# Designing a minibinder against a bacterial HEPN domain-containing protein

Our target is a bacterial HEPN domain-containing protein.

Target sequence: MNKTELEQLAEIRLKEAEILLKANCHHGAYYLAGYALEFTLKACIAKQIKAFDFPDKKLANDSYTHDLTKLFITAGLKQELTEHEKQNEDFKLNWAVASKWSEESRYENSIGEQEANNLYNAITDNSSGILPWLKKYL

Starting binder: GSGGSSMSEEELKEELEDIFGDRAERYFDIIKVLAERFEDDEELEEFLKELRGLKEPDEVFGVIKEYKEKILARLKAKKAAEAAQ

Computed backbone of the complex, before any changes:
């Protein structure tokens, strides 16, 4: 799957999460919102593979994860993430929220309104959200 | 952030484990970041007291949101006061 396809999937997941949130389908909203961020990180990784024009088996293998922190490291953005956390207190709190997301949330049945909104807002906030900031690196 | 509580990270983890048991992991990372921005030990103690007896994760995230908003409002007020001097 290429960079453009991953960006499109991220946008689809985010729109679906918003709709589910408005419909009080909090578990689904939480689950899909995390995938929007995962797919955007994978798009950043796909950009690196294309830019270097040779296979890196370690890079390809390290992209097979749902762990957002590992994906930031694999994308080569860990330093940028750490630096932005120093500059924006709200962003730091938002990353603490977003970094706990896992695809394992499909087995969690106690995700309610506050937790789902907390994640969605941490990802999407215009001034301090993870996703608007991350898109600068696409 | 040079304010804050005197509680170590290990002590905070033990407090949250006492309150939530094995579910403490769910909240620890965000509460740790939050606690670094509390004014003093009294604010941290009040926060932990509000968490005691909460059974549902959504109640916990509600309290987290409340204190995040208090912290951000305080930071904005401090910046405004400094700019006026």
């Amino acid at each position: 799957m290429n960079k453009t396809e991953l960006e499109q999937l991220a946008e689809i997941r985010l729109k679906e999460a918003e709709i589910l949130l408005k419909a009080n389908c909090h578990h689904g909203a939480y689950y899909l919102a995390g995938y929007a961020l995962e797919f955007t990180l994978k798009a950043c990784i796909a950009k690196q593979i294309k830019a270097f024009d040779f296979p890196d088996k370690k890079l390809a293998n390290d992209s097979y994860t749902h762990d957002l922190t590992k994906l930031f490291i694999t994308a080569g953005l860990k330093q940028e993430l750490t630096e932005h956390e120093k500059q924006n207190e709200d962003f730091k709190l938002n990353w603490a929220v977003a970094s706990k997301w896992s695809e394992e949330s499909r087995y969690e049945n106690s995700i309610g309104e506050q937790e789902a909104n907390n994640l969605y807002n941490a990802i999407t906030d215009n001034s301090s959200g993870i996703l608007p900031w991350l898109k600068k690196y696409l | 952030g040079s304010g804050g509580s005197s509680m170590s990270e290990e002590e905070l983890k033990e407090e949250l484990e006492d309150i939530f048991g094995d579910r403490a992991e769910r909240y620890f990372d965000i509460i740790k970041v939050l606690a670094e921005r509390f004014e003093d030990d009294e604010e941290l103690e009040e926060f932990l007291k509000e968490l005691r007896g909460l059974k549902e994760p959504d109640e916990v995230f509600g309290v987290i949101k409340e204190y995040k908003e208090k912290i951000l409002a305080r930071l904005k007020a401090k910046k405004a006061a400094e700019a006026a001097q």

Every structure and every effect described here is computed rather than measured.

## Around the target's loop

In our first step, with R26W and K65G in place, the binder is predicted to bind worse. R26, in the binder's helix 2, makes salt bridges with target E108 and E115 and a hydrogen bond to S110, while K65, in helix 4, only grazes Q114. The variant has no reliable pose. Tryptophan cannot pair with those acids, a plausible cause, but the two replacements aren't separated.

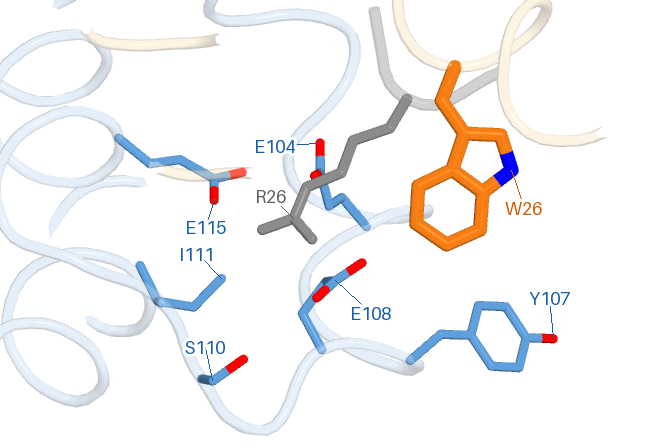
R26W near target E108, S110 and E115, with the old side chain gray, the new one orange and target residues blue. Each close-up shows one of several predicted models, with close polar atoms joined by dashes; the text follows the consensus of the predictions, so the two can differ.

Next comes D58E, and the prediction is a poorer binder than our working design, still the starting sequence. Binder D58, in helix 4, lies against target G112, E113 and Q114 and hydrogen-bonds to the backbone of E113, Q114 and E115. Glutamate keeps the charge, yet the pose becomes uncertain. Its extra carbon probably carries the carboxylate past those backbone groups.

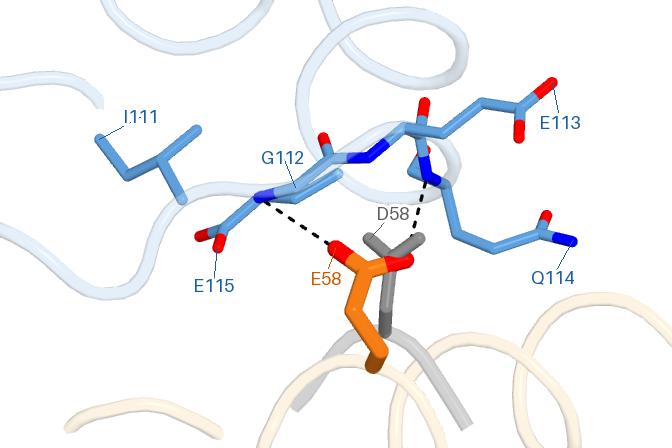
D58E beside target residues I111 to E115.

When you put D58S into the binder, predicted affinity falls. Again, no dependable pose emerges. Serine can hydrogen-bond, but one short, neutral hydroxyl seems a poor substitute for a carboxylate engaging three backbone positions.

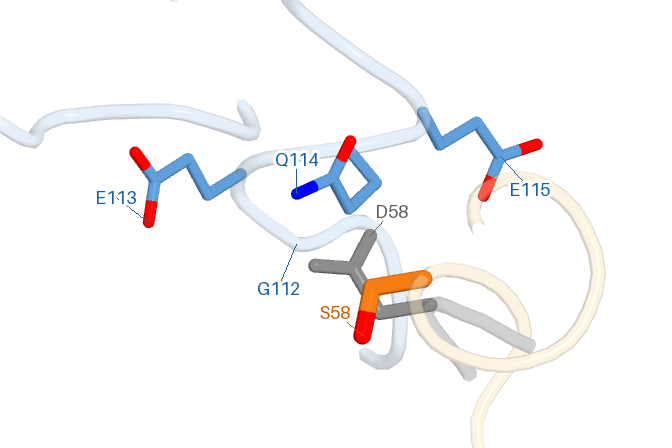
D58S, laid onto the earlier design's pose, beside target G112 to E115.

## Along the target's helical face

With K68R, the binder is expected to bind far better. In helix 4, K68 already forms a salt bridge with target D90, rests on L93 and hydrogen-bonds to N94. Arginine keeps all three and adds a hydrogen bond to D90's backbone, although binder F61 loses contact with Q114. Arginine's broad guanidinium group can serve several partners at once, which may explain the gain. We carry K68R forward.

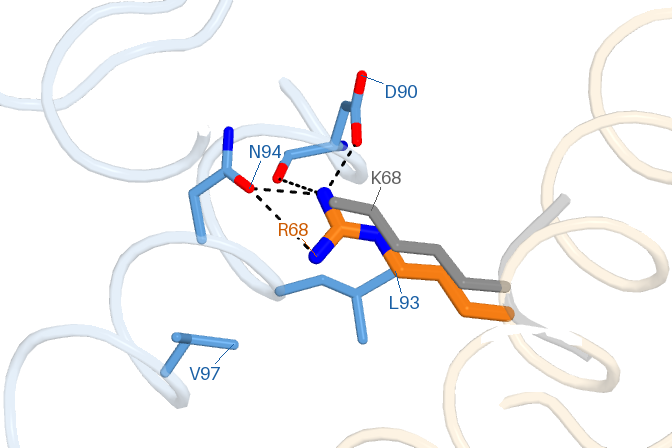
K68R with target D90, L93, N94 and V97.

The pair E36D and R37H, in helix 2, gives a predicted weaker binder than the working design. Binder E36 has a salt bridge with target K92, whereas the shorter aspartate finds no steady partner. R37 lies against target E89 and pairs with its charge, whereas histidine offers only a hydrogen bond. Binder V33 also loses contact with A96. Two salt bridges vanish together, so we can't apportion the cost.

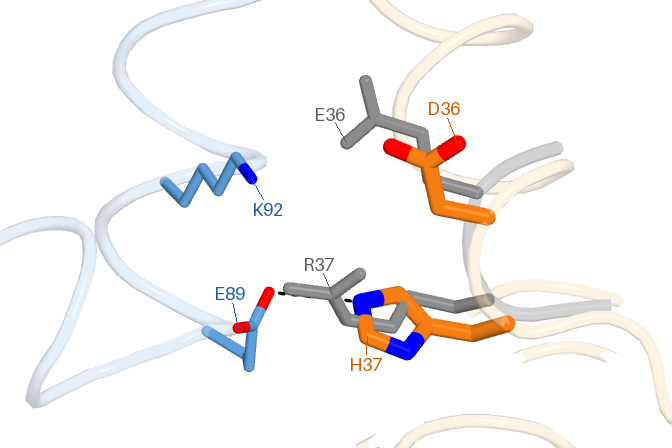
E36D and R37H with target E89 and K92.

Put in I30F, and predicted affinity drops sharply. I30 sits in helix 2 against target A96 and V97, a small hydrophobic patch. With phenylalanine, there is no trustworthy pose. Perhaps a rigid ring suits this patch less well than a compact, branched side chain.

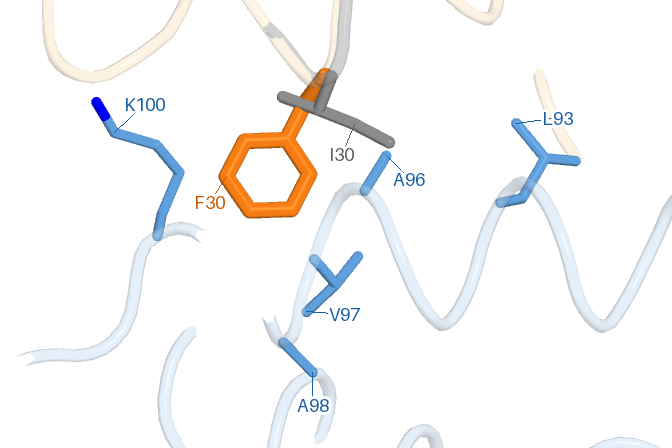
I30F, laid onto the earlier design's pose, near target L93, A96 and V97.

## The loop edge and the middle of helix 2

With P57V and D58N together, the binder is predicted to bind far worse. Binder P57 rests on target S110, just ahead of D58's backbone hydrogen bonds, and the variant's placement is uncertain. Asparagine has aspartate's shape without its charge, and losing proline could loosen this part of helix 4. Either may matter.

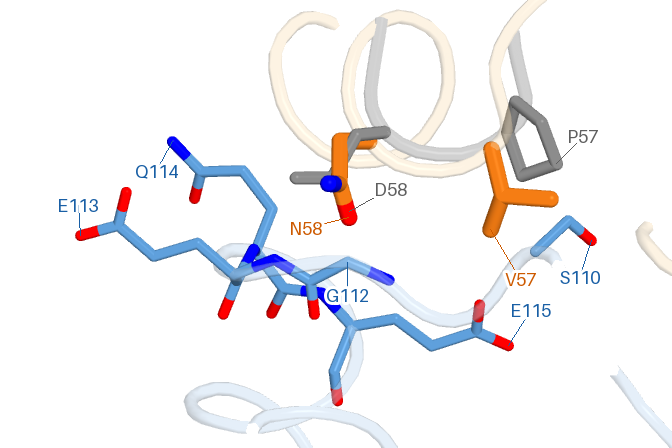
P57V and D58N, laid onto the earlier design's pose, near target S110 and G112 to E115.

Now I30Y, which is expected to be a poorer binder than the working design. Tyrosine still touches target A96 and V97, but its neighbours shift. Binder R23 gains contacts with E108 and S110, while R26 loses its hydrogen bond to S110, E25 its backbone bond to K100, and V33 its contact with K92. The ring seems to fit only at a price. These contacts don't explain why it costs less than phenylalanine.

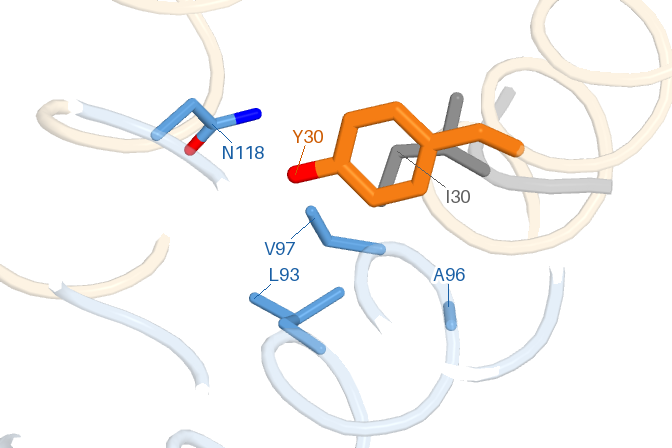
I30Y with target L93, A96, V97 and N118.

When you introduce D29N and F61S, predicted affinity falls steeply. In helix 2, residue 29 trades its packing and salt bridge with target K100 for a hydrogen bond to S99. In helix 4, F61 lies on target E115, and serine touches both Q114 and E115, though with much less surface. Binder G62 gains a backbone hydrogen bond to Q114, but E25 loses its bond to K100, and D58 no longer rests on E113.

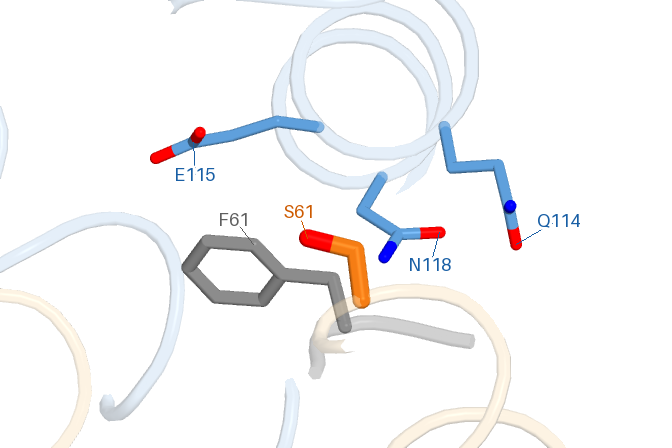
F61S with target Q114, E115 and N118.

With D29N alone, the binder is predicted to bind about the same. Asparagine only brushes target A96, S99 and K100, but binder E25 swaps its backbone hydrogen bond to K100 for a salt bridge, perhaps compensating. So the previous step's loss points to F61S, alone or in combination. We keep D29.

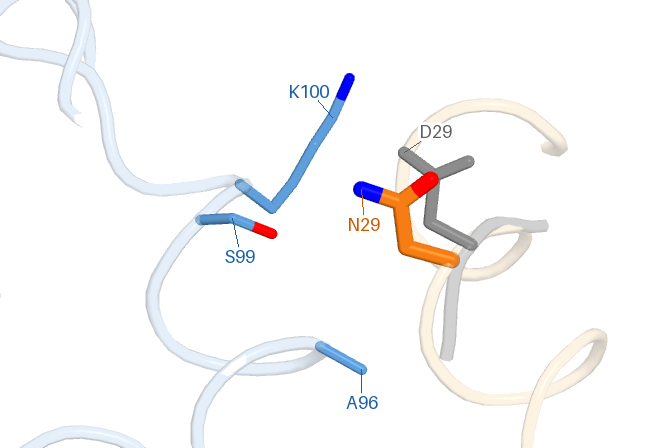
D29N with target A96, S99 and K100.

## The E89–K92 end and helix 4

E36Y gives a much poorer binder than the working design, by prediction. The salt bridge from binder E36 to target K92 is no longer possible, and no reliable pose is found. Taken with E36D, this suggests the position wants both negative charge and enough reach, though tyrosine's bulk may also interfere.

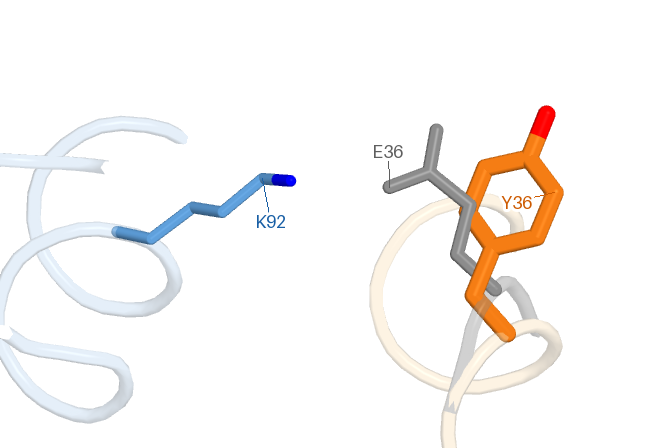
E36Y beside target K92.

Put R37N and Y67K into the binder, and predicted affinity rises. N37 hydrogen-bonds to target E89, giving up arginine's salt bridge but also removing a positive charge near target K92. Binder L34 gains contact with L93, while V33 loses A96 and E36 comes close to the like-charged E89. Residue 67, in helix 4, has no steady target contact before or after. Relief of repulsion could help, but neither replacement is isolated, and both go forward.

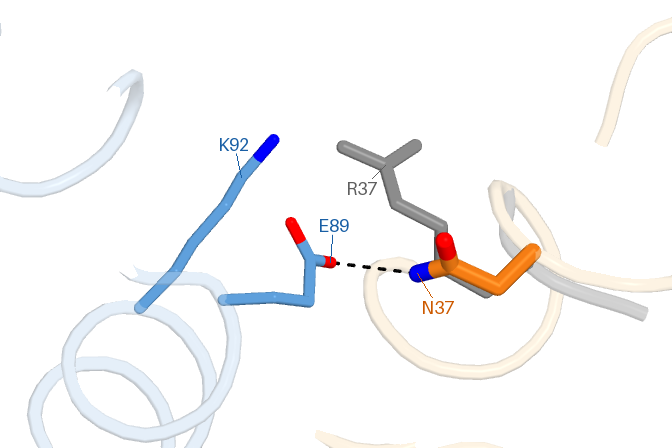
R37N with target E89 and K92.

With D58S and R68V, the binder is expected to bind far worse, and its pose is unresolved. Both polar networks of helix 4 are affected: D58's with the backbone of target E113 to E115, and R68's with D90 and N94. Valine's side chain can make neither salt bridges nor hydrogen bonds. But D58S already hurt on its own, so valine's share is unknown.

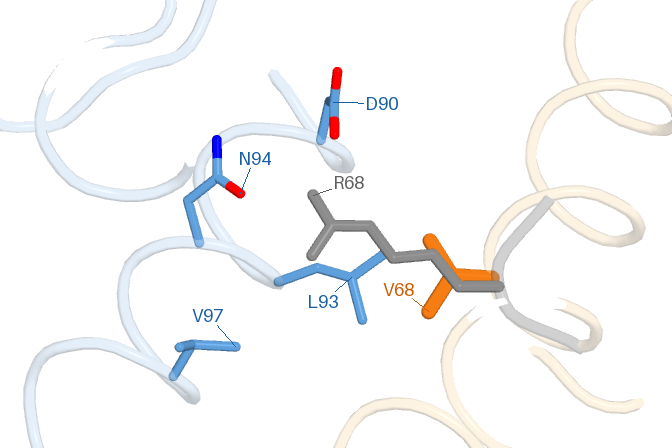
R68V, laid onto the earlier design's pose, near target D90, L93, N94 and V97.

K65N yields a far better predicted binder than the working design. Where lysine only skims target Q114, asparagine hydrogen-bonds to both Q114 and N118, although binder I30 loses contact with V97. A short amide can both donate and accept hydrogen bonds, which probably suits these two amide partners. K65N joins the working design.

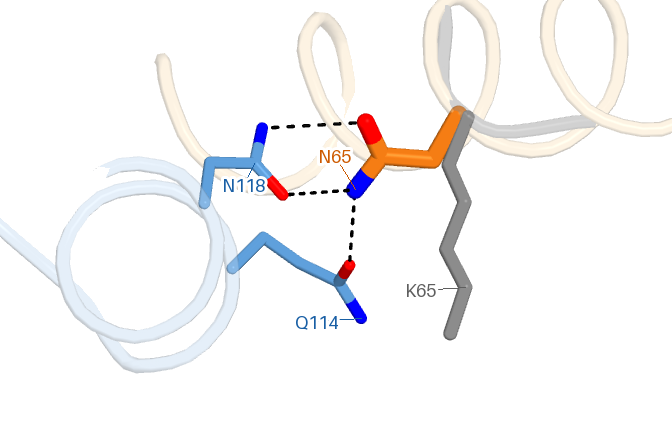
K65N with target Q114 and N118.

## The centre of helix 2 and the length of helix 4

When you put in V33E, predicted affinity falls a long way. Binder V33, in helix 2, nestles against target K92 and L93. You might expect glutamate to pair with the lysine, yet no convincing pose appears. The likely trouble is burying a charge beside a leucine.

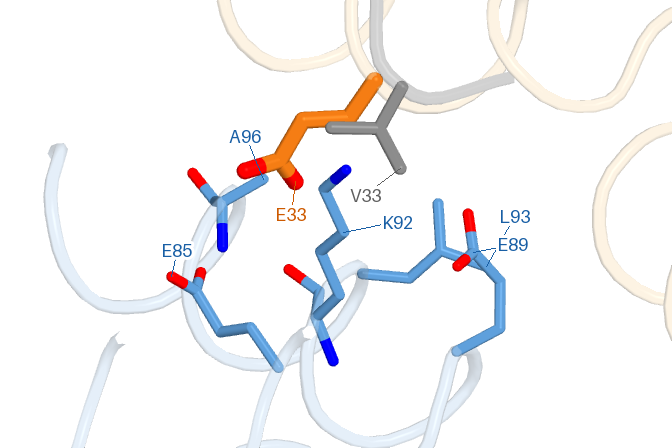
V33E, laid onto the earlier design's pose, near target E89, K92, L93 and A96.

With L75V, predicted binding is about unchanged. Both side chains, far along helix 4, touch target E89. Binder L72 picks up a contact with E89 as N37 loses its packing there, so this edge seems able to absorb a smaller residue. We keep L75.

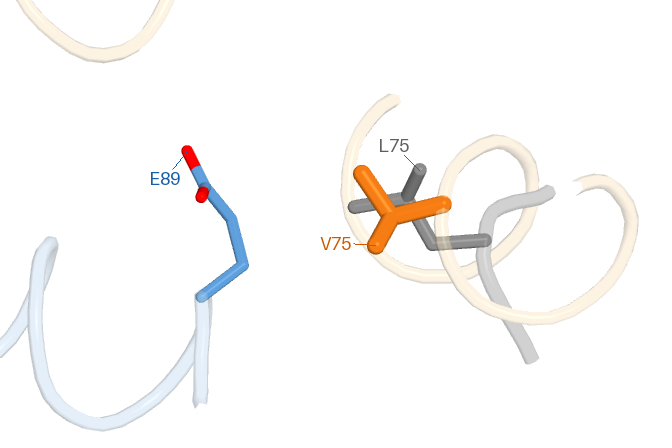
L75V beside target E89.

D58K is expected to bind far more weakly than the working design, and it has no settled pose. Target E113 and E115 might seem to invite a positive charge, but D58's hydrogen bonds go to backbone, presumably to amide hydrogens. Lysine's side chain cannot accept those bonds.

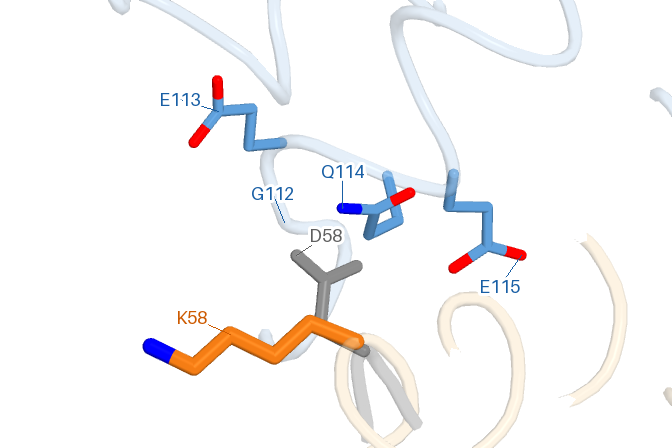
D58K, laid onto the earlier design's pose, beside target G112 to E115.

Put G62K into helix 4, and predicted affinity holds. Glycine scarcely meets target Q114, while lysine lies against it, apparently adding little. We keep G62.

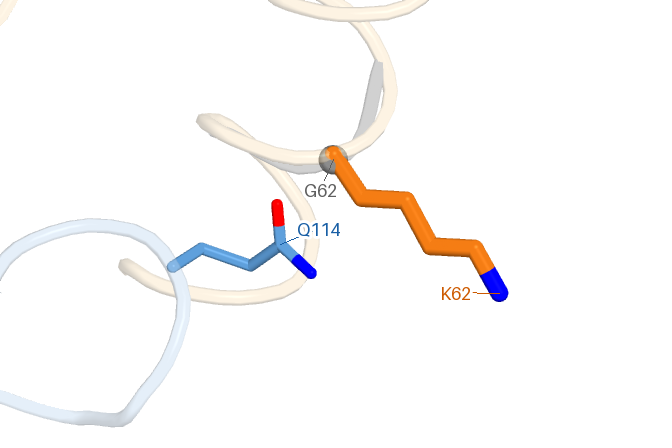
G62K beside target Q114.

## The whole interface

The best design carries R37N, K65N, Y67K and K68R. It is predicted to bind far better than the start, with a confidently modelled interface.

Final binder: GSGGSSMSEEELKEELEDIFGDRAERYFDIIKVLAENFEDDEELEEFLKELRGLKEPDEVFGVINEKREKILARLKAKKAAEAAQ

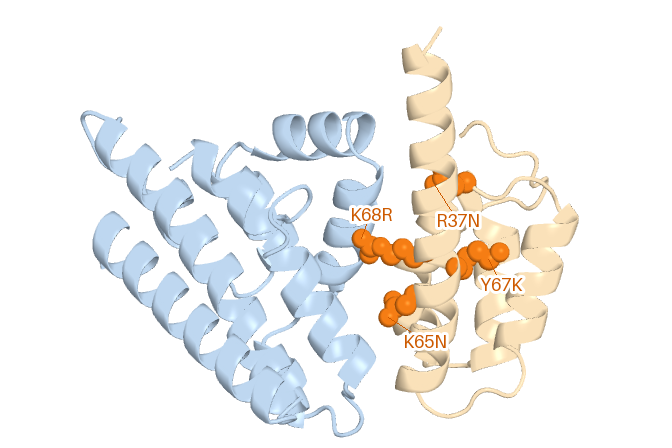
The final complex, with the target pale blue, the binder pale orange and side chains that differ from the start as orange spheres.

So what does this target want? On the binder's helix 4, the predictions favor aspartate at 58, facing the backbone of target E113 to E115. Longer, shorter and positive replacements all fare worse. They favor arginine at 68 for target D90 and N94, and asparagine at 65 for Q114 and N118. Phenylalanine at 61 looks worth keeping, as does proline at 57, though neither is changed alone.

On helix 2, they favor compact hydrophobic residues at 30 and 33, which join L34 around target L93, with glutamate at 36 reaching K92. Arginine at 26, facing E108 and E115, and asparagine at 37, facing E89, are supported only by paired replacements. Binder positions 29, 62 and 75 tolerate the changes tried.

Above all, the predictions argue against rings at binder positions 30 and 36, a negative charge at 33, and disturbing the aspartate at 58.